Engineer: The target is a RusA family crossover junction endodeoxyribonuclease from an unclassified Brevibacillus, possibly just one domain: MTKDSAAKKFLFSIDPMGAVRTTRRQQYVDERAIRYRDYKLIIAHSALDQMRGTAKLTTALALKIVFIMPIPASWSKKKRWDALDKPHTSTPDLDNLIKGCTDALNKVVWLDDKQIVSVEATKVYGFEPRIELYVTELRGQTG

The starting design is a 64-residue minibinder: DPNEEFFLLAMPNIDGEINLAPQRSPTGKIVERLDLPLSSLENYEVLEEFDMGEATSYRVRRKQ

Computed backbone of the complex, before any changes:
């Protein structure tokens, strides 16, 4: 089945991190909350560079997200190779990863998260931790 | 480098005051760690402005 438009691809070279629930004060004093805030800012600015002046998306959106999770350095070389591209079944939860990614890009790539009408996401091991995001505009709708 | 473009991030501090902080690109070109007063923005040429909800990011370069 052919989509109405080609997907826009974004690449974020960063260890994927799950969303952290915080109060406003915690974002300034709590170490985990600070890392999450900084994580979101890194993703947002990377997205601004990758957009190269194109306008924020205003349509209904379908997302595909691949989270490439770091393979523990403490594992043997054989175990690390065996893990490549295999499903990642440890913390953080996939739903928290999705929320962290979309929170970072809200008002950056698109106007409002409510434009997102479908999400396909997977979490796998890889040697180069990153987030691969594909954003498809669904023609004939405004979000 | 007087032609280097970089981001200045305007966001509230813990006391709610809006300060500017350089945002390091993935390459690490900007390493300034001190918060600047918002008025410091007048020292830069603003090339683009990005409303990010709770924060605003400015793509800037130093004035000639």
């Amino acid at each position: 089945m052919t989509k109405d438009s080609a997907a826009k691809k974004f690449l974020f070279s960063i260890d994927p991190m799950g969303a952290v629930r915080t109060t406003r004060r915690q974002q300034y004093v709590d170490e985990r909350a600070i890392r999450y805030r900084d994580y979101k800012l890194i993703i947002a600015h990377s997205a601004l560079d990758q957009m190269r002046g194109t306008a924020k998306l205003t349509t209904a959106l379908a997302l595909k997200i691949v989270f490439i999770m770091p393979i523990p350095a403490s594992w043997s070389k054989k175990k690390r190779w065996d893990a490549l591209d295999k499903p990642h079944t440890s913390t953080p939860d996939l739903d928290n990863l999705i929320k962290g990614c979309t929170d970072a890009l809200n008002k950056v790539v698109w106007l409002d998260d409510k434009q997102i009408v479908s999400v396909e996401a997977t979490k796998v091991y890889g040697f180069e931790p990153r987030i691969e995001l594909y954003v498809t505009e669904l023609r004939g709708q405004t979000g | 480098d007087p032609n280097e473009e970089f981001f200045l991030l305007a966001m509230p501090n813990i006391d709610g005051e809006i300060n500017l902080a350089p945002q390091r690109s993935p390459t690490g070109k900007i390493v300034e760690r001190l918060d600047l007063p918002l008025s410091s923005l007048e020292n830069y040429e603003v090339l683009e402005e990005f409303d990010m909800g709770e924060a605003t990011s400015y793509r800037v370069r130093r004035k000639q």

How does it sit?

Analyst: Every structure and outcome here is a computer prediction, with nothing measured. The binder's strands lie against a target helix, with Phe7, Leu9 and Phe50 covering the target's Leu41, His45 and Leu48. The backbone of binder Pro12 to Ile14 hydrogen-bonds to a second patch, target Arg24 and Tyr28.

Engineer: The first step is I14E+Q23R. Binder Ile14 also rests against target Arg25 and Tyr28, and binder Gln23 against target His45. How does binding change?

Analyst: The pair erodes predicted binding and is dropped. No reliable pose emerges, so neither new charge can be singled out.

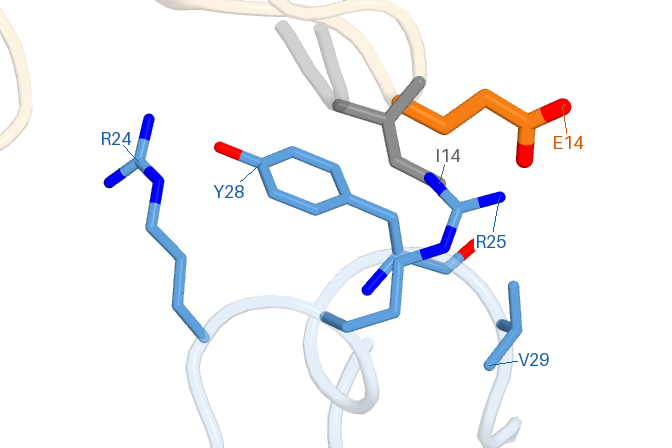
I14E beside target Arg24, Arg25, Tyr28 and Val29, with the old side chain gray, the new one orange and target residues blue. Dashes in these pictures mark polar contacts in a single prediction; a bond that most other predictions lack is treated as absent in the text.

Engineer: Binder Asp51, in strand 4, has a backbone hydrogen bond to target Lys56. What happens with D51S?

Analyst: Predicted binding decreases sharply, so Asp51 stays. The binder's placement becomes uncertain, and the old contact doesn't explain why, since serine has the same backbone groups.

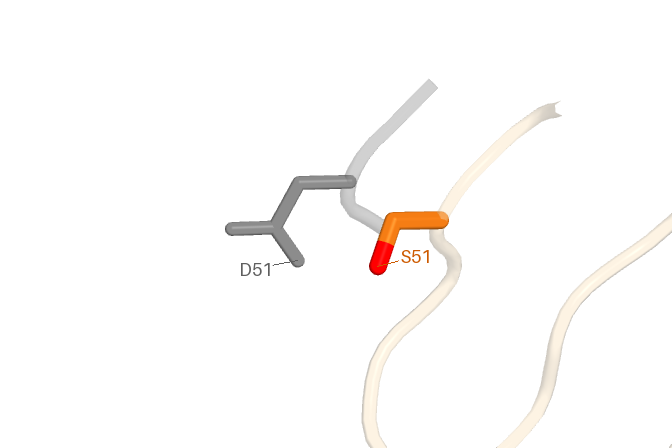
D51S, with no target residue near enough to draw.

Engineer: Binder Phe7 lies against target His45, Leu48 and Asp49, and the binder's loop residue Met52 against target Val108. Does F7I+M52S bring stronger binding?

Analyst: No, modelled binding weakens greatly, with no dependable pose, and both edits are discarded. Smaller side chains probably give up nonpolar packing, though either edit could be responsible.

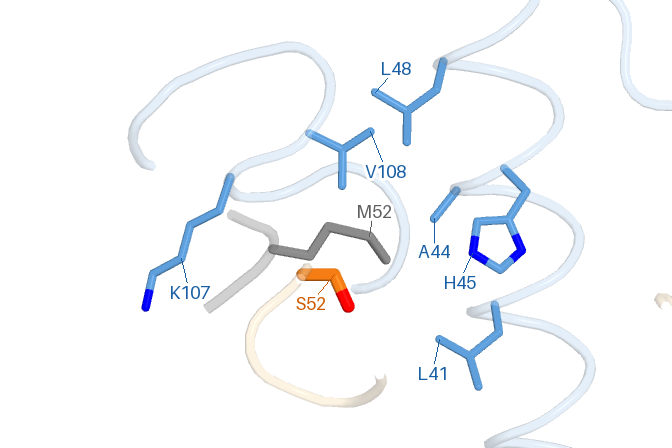
M52S with target Leu41, Ala44, His45, Leu48, Lys107 and Val108.

Engineer: Say D15N goes into a binder loop, where Asp15 has no steady target contact. Gain, loss or no real change?

Analyst: No real change is predicted, and it isn't kept. Asn15 finds no partner either, so this charge seems to matter little.

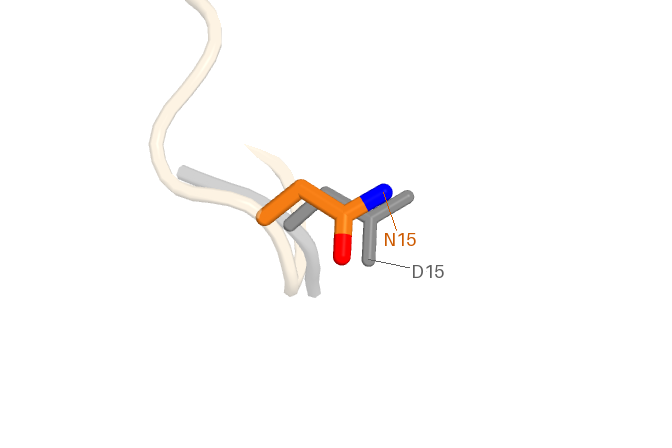
D15N, with no target residue within drawing distance.

Engineer: Classify F7T+D15Y+G16Q. In the binder, Phe7 covers the target helix, Asp15 is free, and Gly16 grazes target Arg24.

Analyst: Predicted binding is greatly decreased, and the set is dropped. No convincing pose forms. Losing the Phe7 ring again is a plausible cause, but replacing a flexible glycine could also hurt.

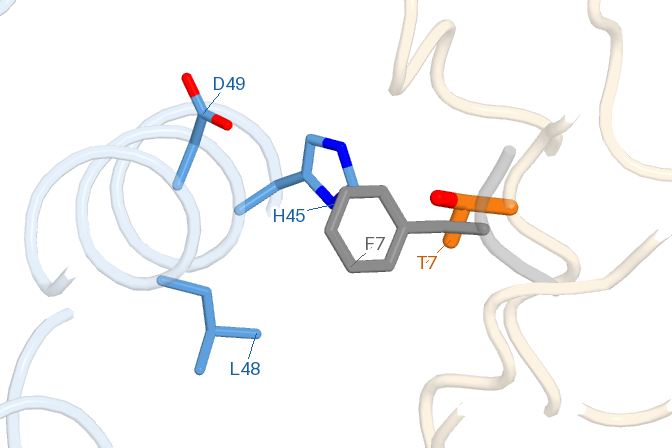
F7T with target His45, Leu48 and Asp49.

Engineer: How does N13T+F50W+S57Q change binding? Binder Asn13 makes backbone hydrogen bonds to target Arg24 and Tyr28, Phe50 meets target Leu48, and Ser57 hydrogen-bonds to target His45.

Analyst: It erodes predicted binding severely and is discarded. The pose is unresolved. Bulkier residues at 50 and 57 might crowd the helix, but no edit is isolated.

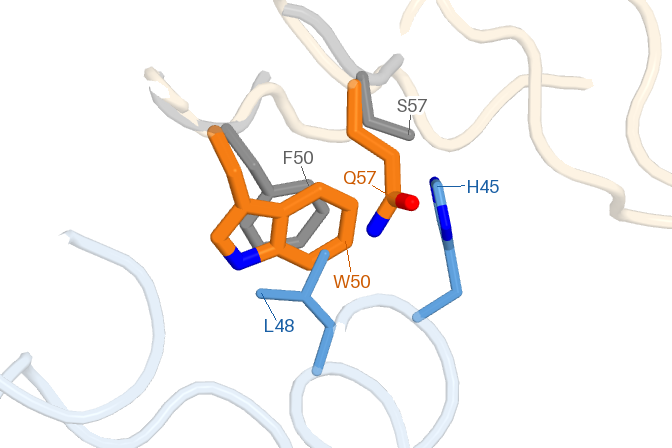
F50W+S57Q laid onto the earlier design's pose, with target His45 and Leu48.

Engineer: What happens with N13D+T27S+N43E? Binder Asn13 has those backbone bonds, while its loop Thr27 and helical Asn43 make no lasting target contact.

Analyst: Predicted binding stays about put, so the start remains the best design so far. Asp13 only brushes target Tyr28, and the other two stay unengaged. The bonds at 13 may be dispensable.

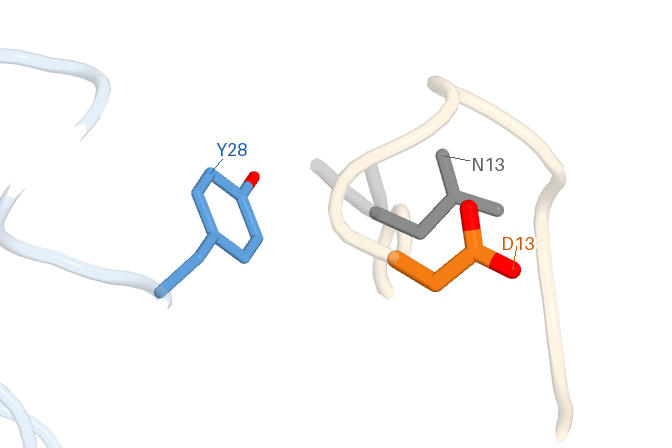
N13D with target Tyr28.

Engineer: Binder Arg24 in strand 2 and Pro26 in the following loop have no steady target contacts. Does R24F+P26A strengthen binding?

Analyst: Yes, much stronger binding is predicted, and this becomes the best design so far. Phe24 packs against target Leu41 and His45, and Ala26 skims target Asp49. Binder Leu9 now reaches His45, while binder Gln23 leaves it. Asp49 loses its contact with binder Phe7 and its salt bridge to binder Arg59. An aromatic ring covering the helix probably outweighs those losses, though removing proline may contribute.

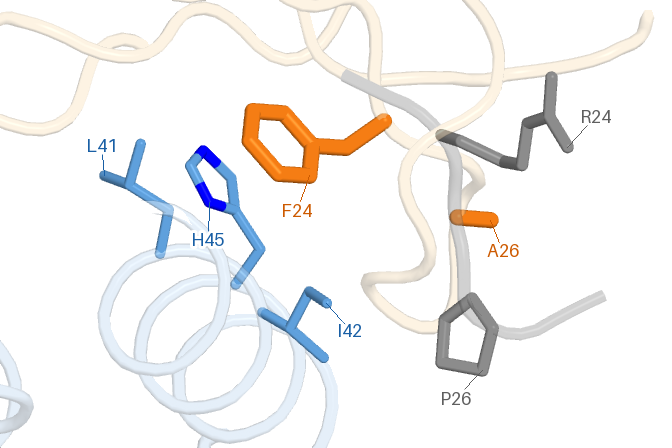
R24F+P26A with target Leu41, Ile42 and His45.

Engineer: Say N13D goes alone into that design, where binder Asn13 has a backbone bond to target Arg24. Gain, loss or no real change?

Analyst: No real change in predicted binding, so Asn13 stays. Asp13 bonds to target Arg24 and Tyr28 through backbone, which may be why the side chain swap matters little.

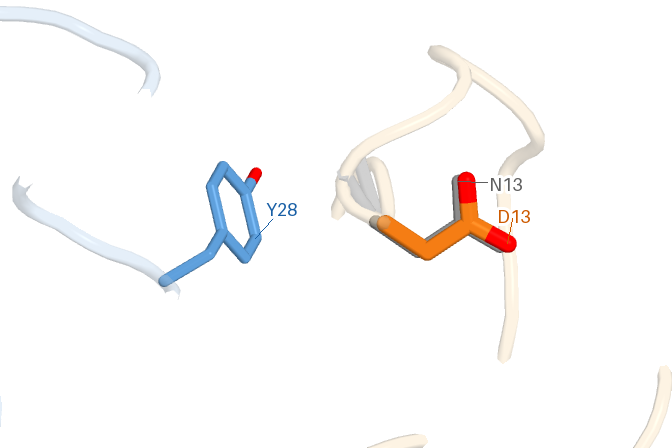
N13D as a single edit, beside target Tyr28.

Engineer: Classify P12W. Binder Pro12, in strand 1, has a backbone hydrogen bond to target Tyr28.

Analyst: Computed binding is decreased, and Pro12 stays. Trp12 keeps that bond, but binder Asn13 loses its bond to target Arg24. A similar loss was tolerated earlier, so proline's rigidity or compactness may be what counts.

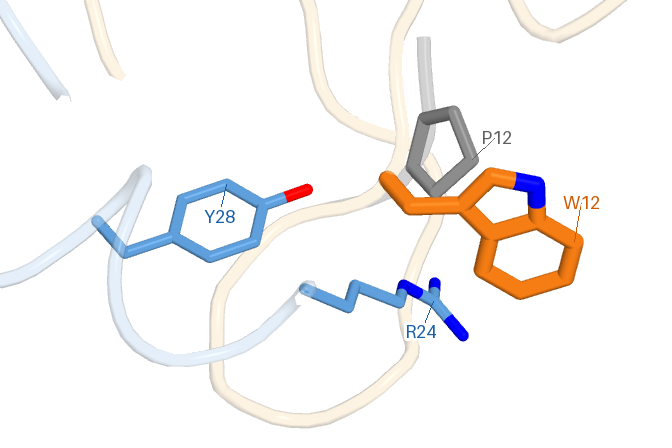
P12W with target Arg24 and Tyr28.

Engineer: Binder Phe7 now touches target His45 and Leu48, and Ile14 touches target Tyr28. How does F7Y+I14E change binding?

Analyst: It erodes predicted binding and is dropped. Both new residues keep that packing, and Glu14 adds a salt bridge to target Arg25. Target Arg52 also gains a salt bridge with binder Glu5 and contact with binder Arg59. These gains don't explain the decline. Both steps containing I14E lose ground, perhaps because stripping water from glutamate is costly, but neither isolates it.

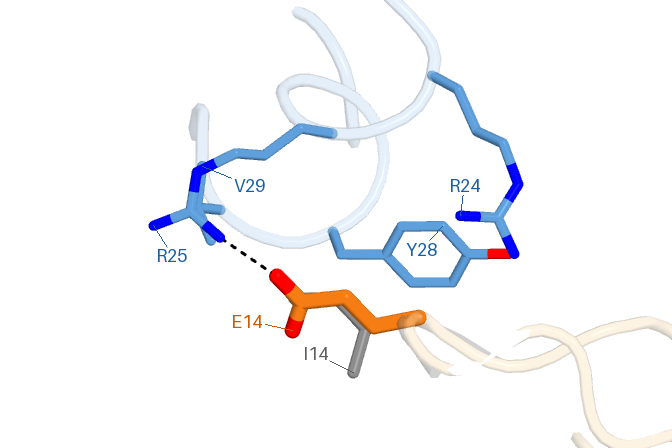
I14E among target Arg24, Arg25, Tyr28 and Val29.

Engineer: What happens with F24A+T27Y+F50I? Binder Phe24 covers target Leu41 and His45, Thr27 grazes target Ser46 and Asp49, and Phe50 meets target Leu48.

Analyst: Predicted binding decreases steeply, and none is kept. There is no trustworthy pose. Removing two rings that cover the helix is the likely cost, although the larger Tyr27 could also interfere.

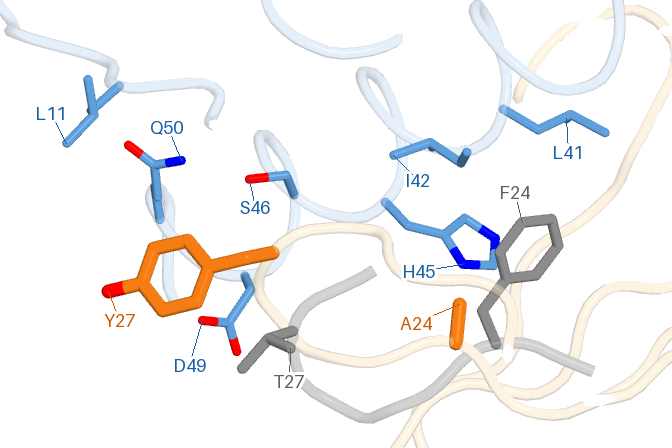
F24A+T27Y with target Leu11, Leu41, Ile42, His45, Ser46, Asp49 and Gln50.

Engineer: Binder Ala55 sits in a loop without a steady target partner. Does A55K bring stronger binding than the best design so far?

Analyst: Yes, stronger binding is predicted, and the edit carries forward. Lys55 lies against target Leu41 with no salt bridge, so its long hydrocarbon stem probably supplies packing that alanine cannot reach.

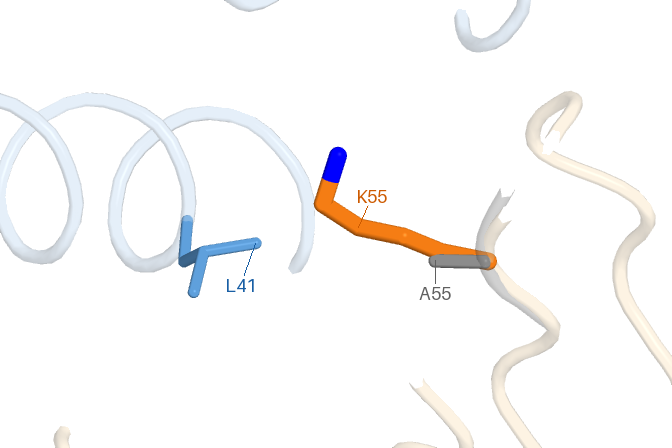
A55K with target Leu41.

Engineer: Say P22F+R33K+R62Y goes in. Binder Pro22 and Arg62 have no steady target contacts, while Arg33, in strand 3, pairs with target Asp38 near the like-charged target Arg37. Gain, loss or no real change?

Analyst: A predicted gain, and all three carry forward. Phe22, in strand 2, settles against target Arg37, Asp38 and Leu41. Lys33 keeps both the salt bridge and the like-charge neighbour, and Tyr62 stays unengaged. Wider coverage of the helix by Phe22 is a plausible reason, but the credit belongs to the set.

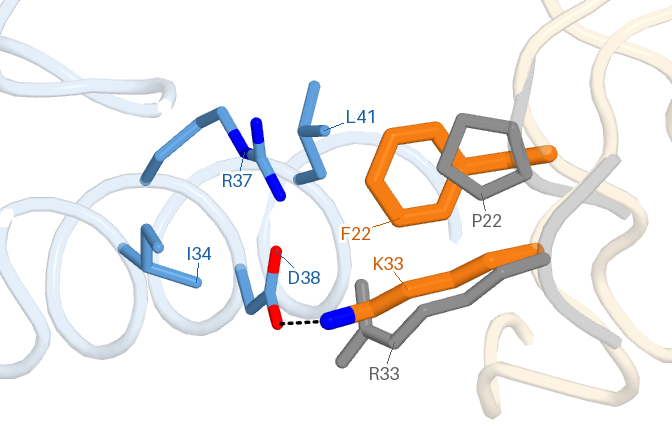
P22F+R33K with target Ile34, Arg37, Asp38 and Leu41.

Engineer: Classify I14V, where the binder's loop residue Ile14 rests on target Tyr28.

Analyst: Essentially unchanged in the prediction, so Ile14 stays. Val14 keeps that contact and adds a backbone bond to target Arg24. Either branched nonpolar side chain seems sufficient.

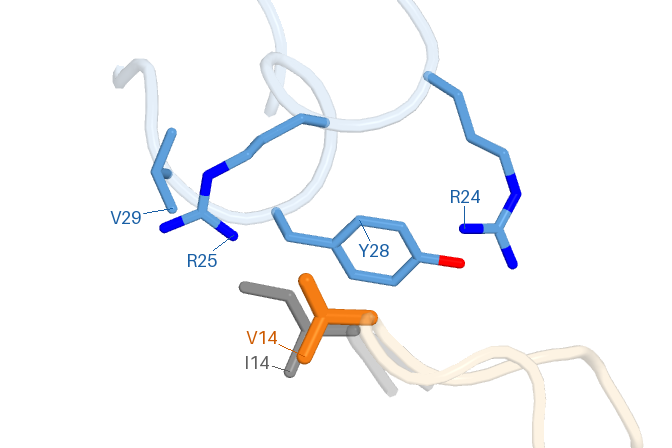
I14V with target Arg24, Arg25, Tyr28 and Val29.

Engineer: How does M11L+I30V change binding? Binder Met11, in strand 1, brushes target Tyr28 and Arg37, and binder Ile30, in a loop, lies against target Asp38 and Ile42.

Analyst: It erodes modelled binding and is dropped. Leu11 grazes target Leu41 instead, and Val30 keeps Ile42 but loses Asp38, while binder Phe24 picks up Ile42. Shorter reach at either edited position may be the cause.

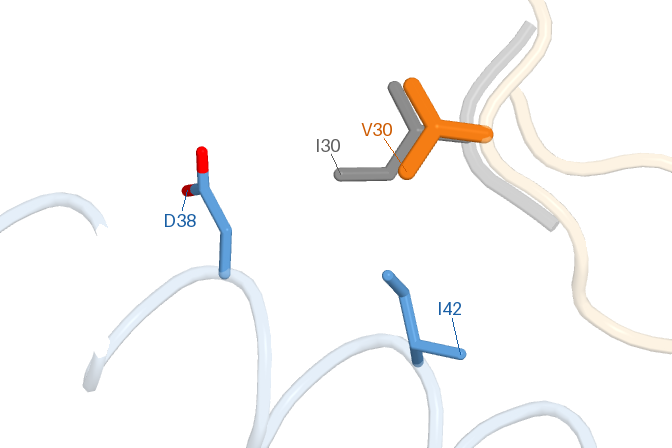
I30V with target Asp38 and Ile42.

Engineer: Which design is best overall?

Analyst: The one carrying P22F+R24F+P26A+R33K+A55K+R62Y, with a confidently modelled interface and far better predicted binding than the start: DPNEEFFLLAMPNIDGEINLAFQFSATGKIVEKLDLPLSSLENYEVLEEFDMGEKTSYRVRYKQ

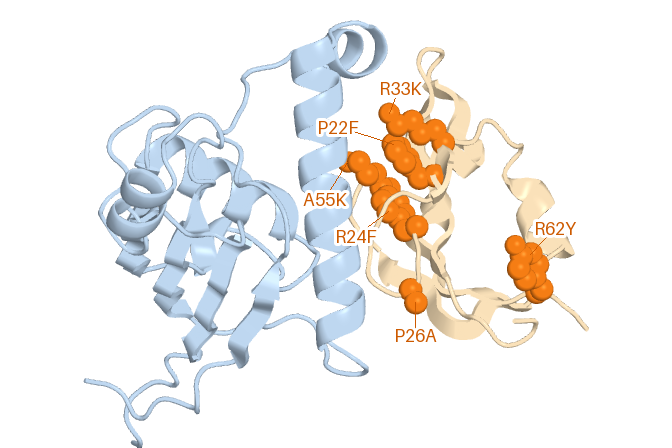
The whole final complex, with the target pale blue, the binder pale orange and side chains that differ from the start as orange spheres.

Engineer: What does this target want from a binder?

Analyst: The predictions favor broad nonpolar coverage of the target helix from Arg37 to Leu48, especially Leu41 and His45. On the binder, that means phenylalanines at 7, 22, 24 and 50, aliphatic residues such as Leu9 and Ile30, and a long side chain such as lysine at 55, with Met52 covering target Val108. Polar contacts accompany that packing: binder Lys33 to target Asp38, binder Ser57 to target His45, and binder Asp51's backbone bond to target Lys56. Near target Arg24 and Tyr28, the predictions favor keeping binder Pro12 and tolerate Asn or Asp at 13 and Ile or Val at 14.

They disfavor serine at binder position 51 and tryptophan at 12. Less certainly, because those edits come in groups, they disfavor shrinking positions 7, 24, 30 or 52, replacing Phe50, enlarging Ser57 and putting glutamate at 14. Extra salt bridges alone are no assurance of better predicted binding.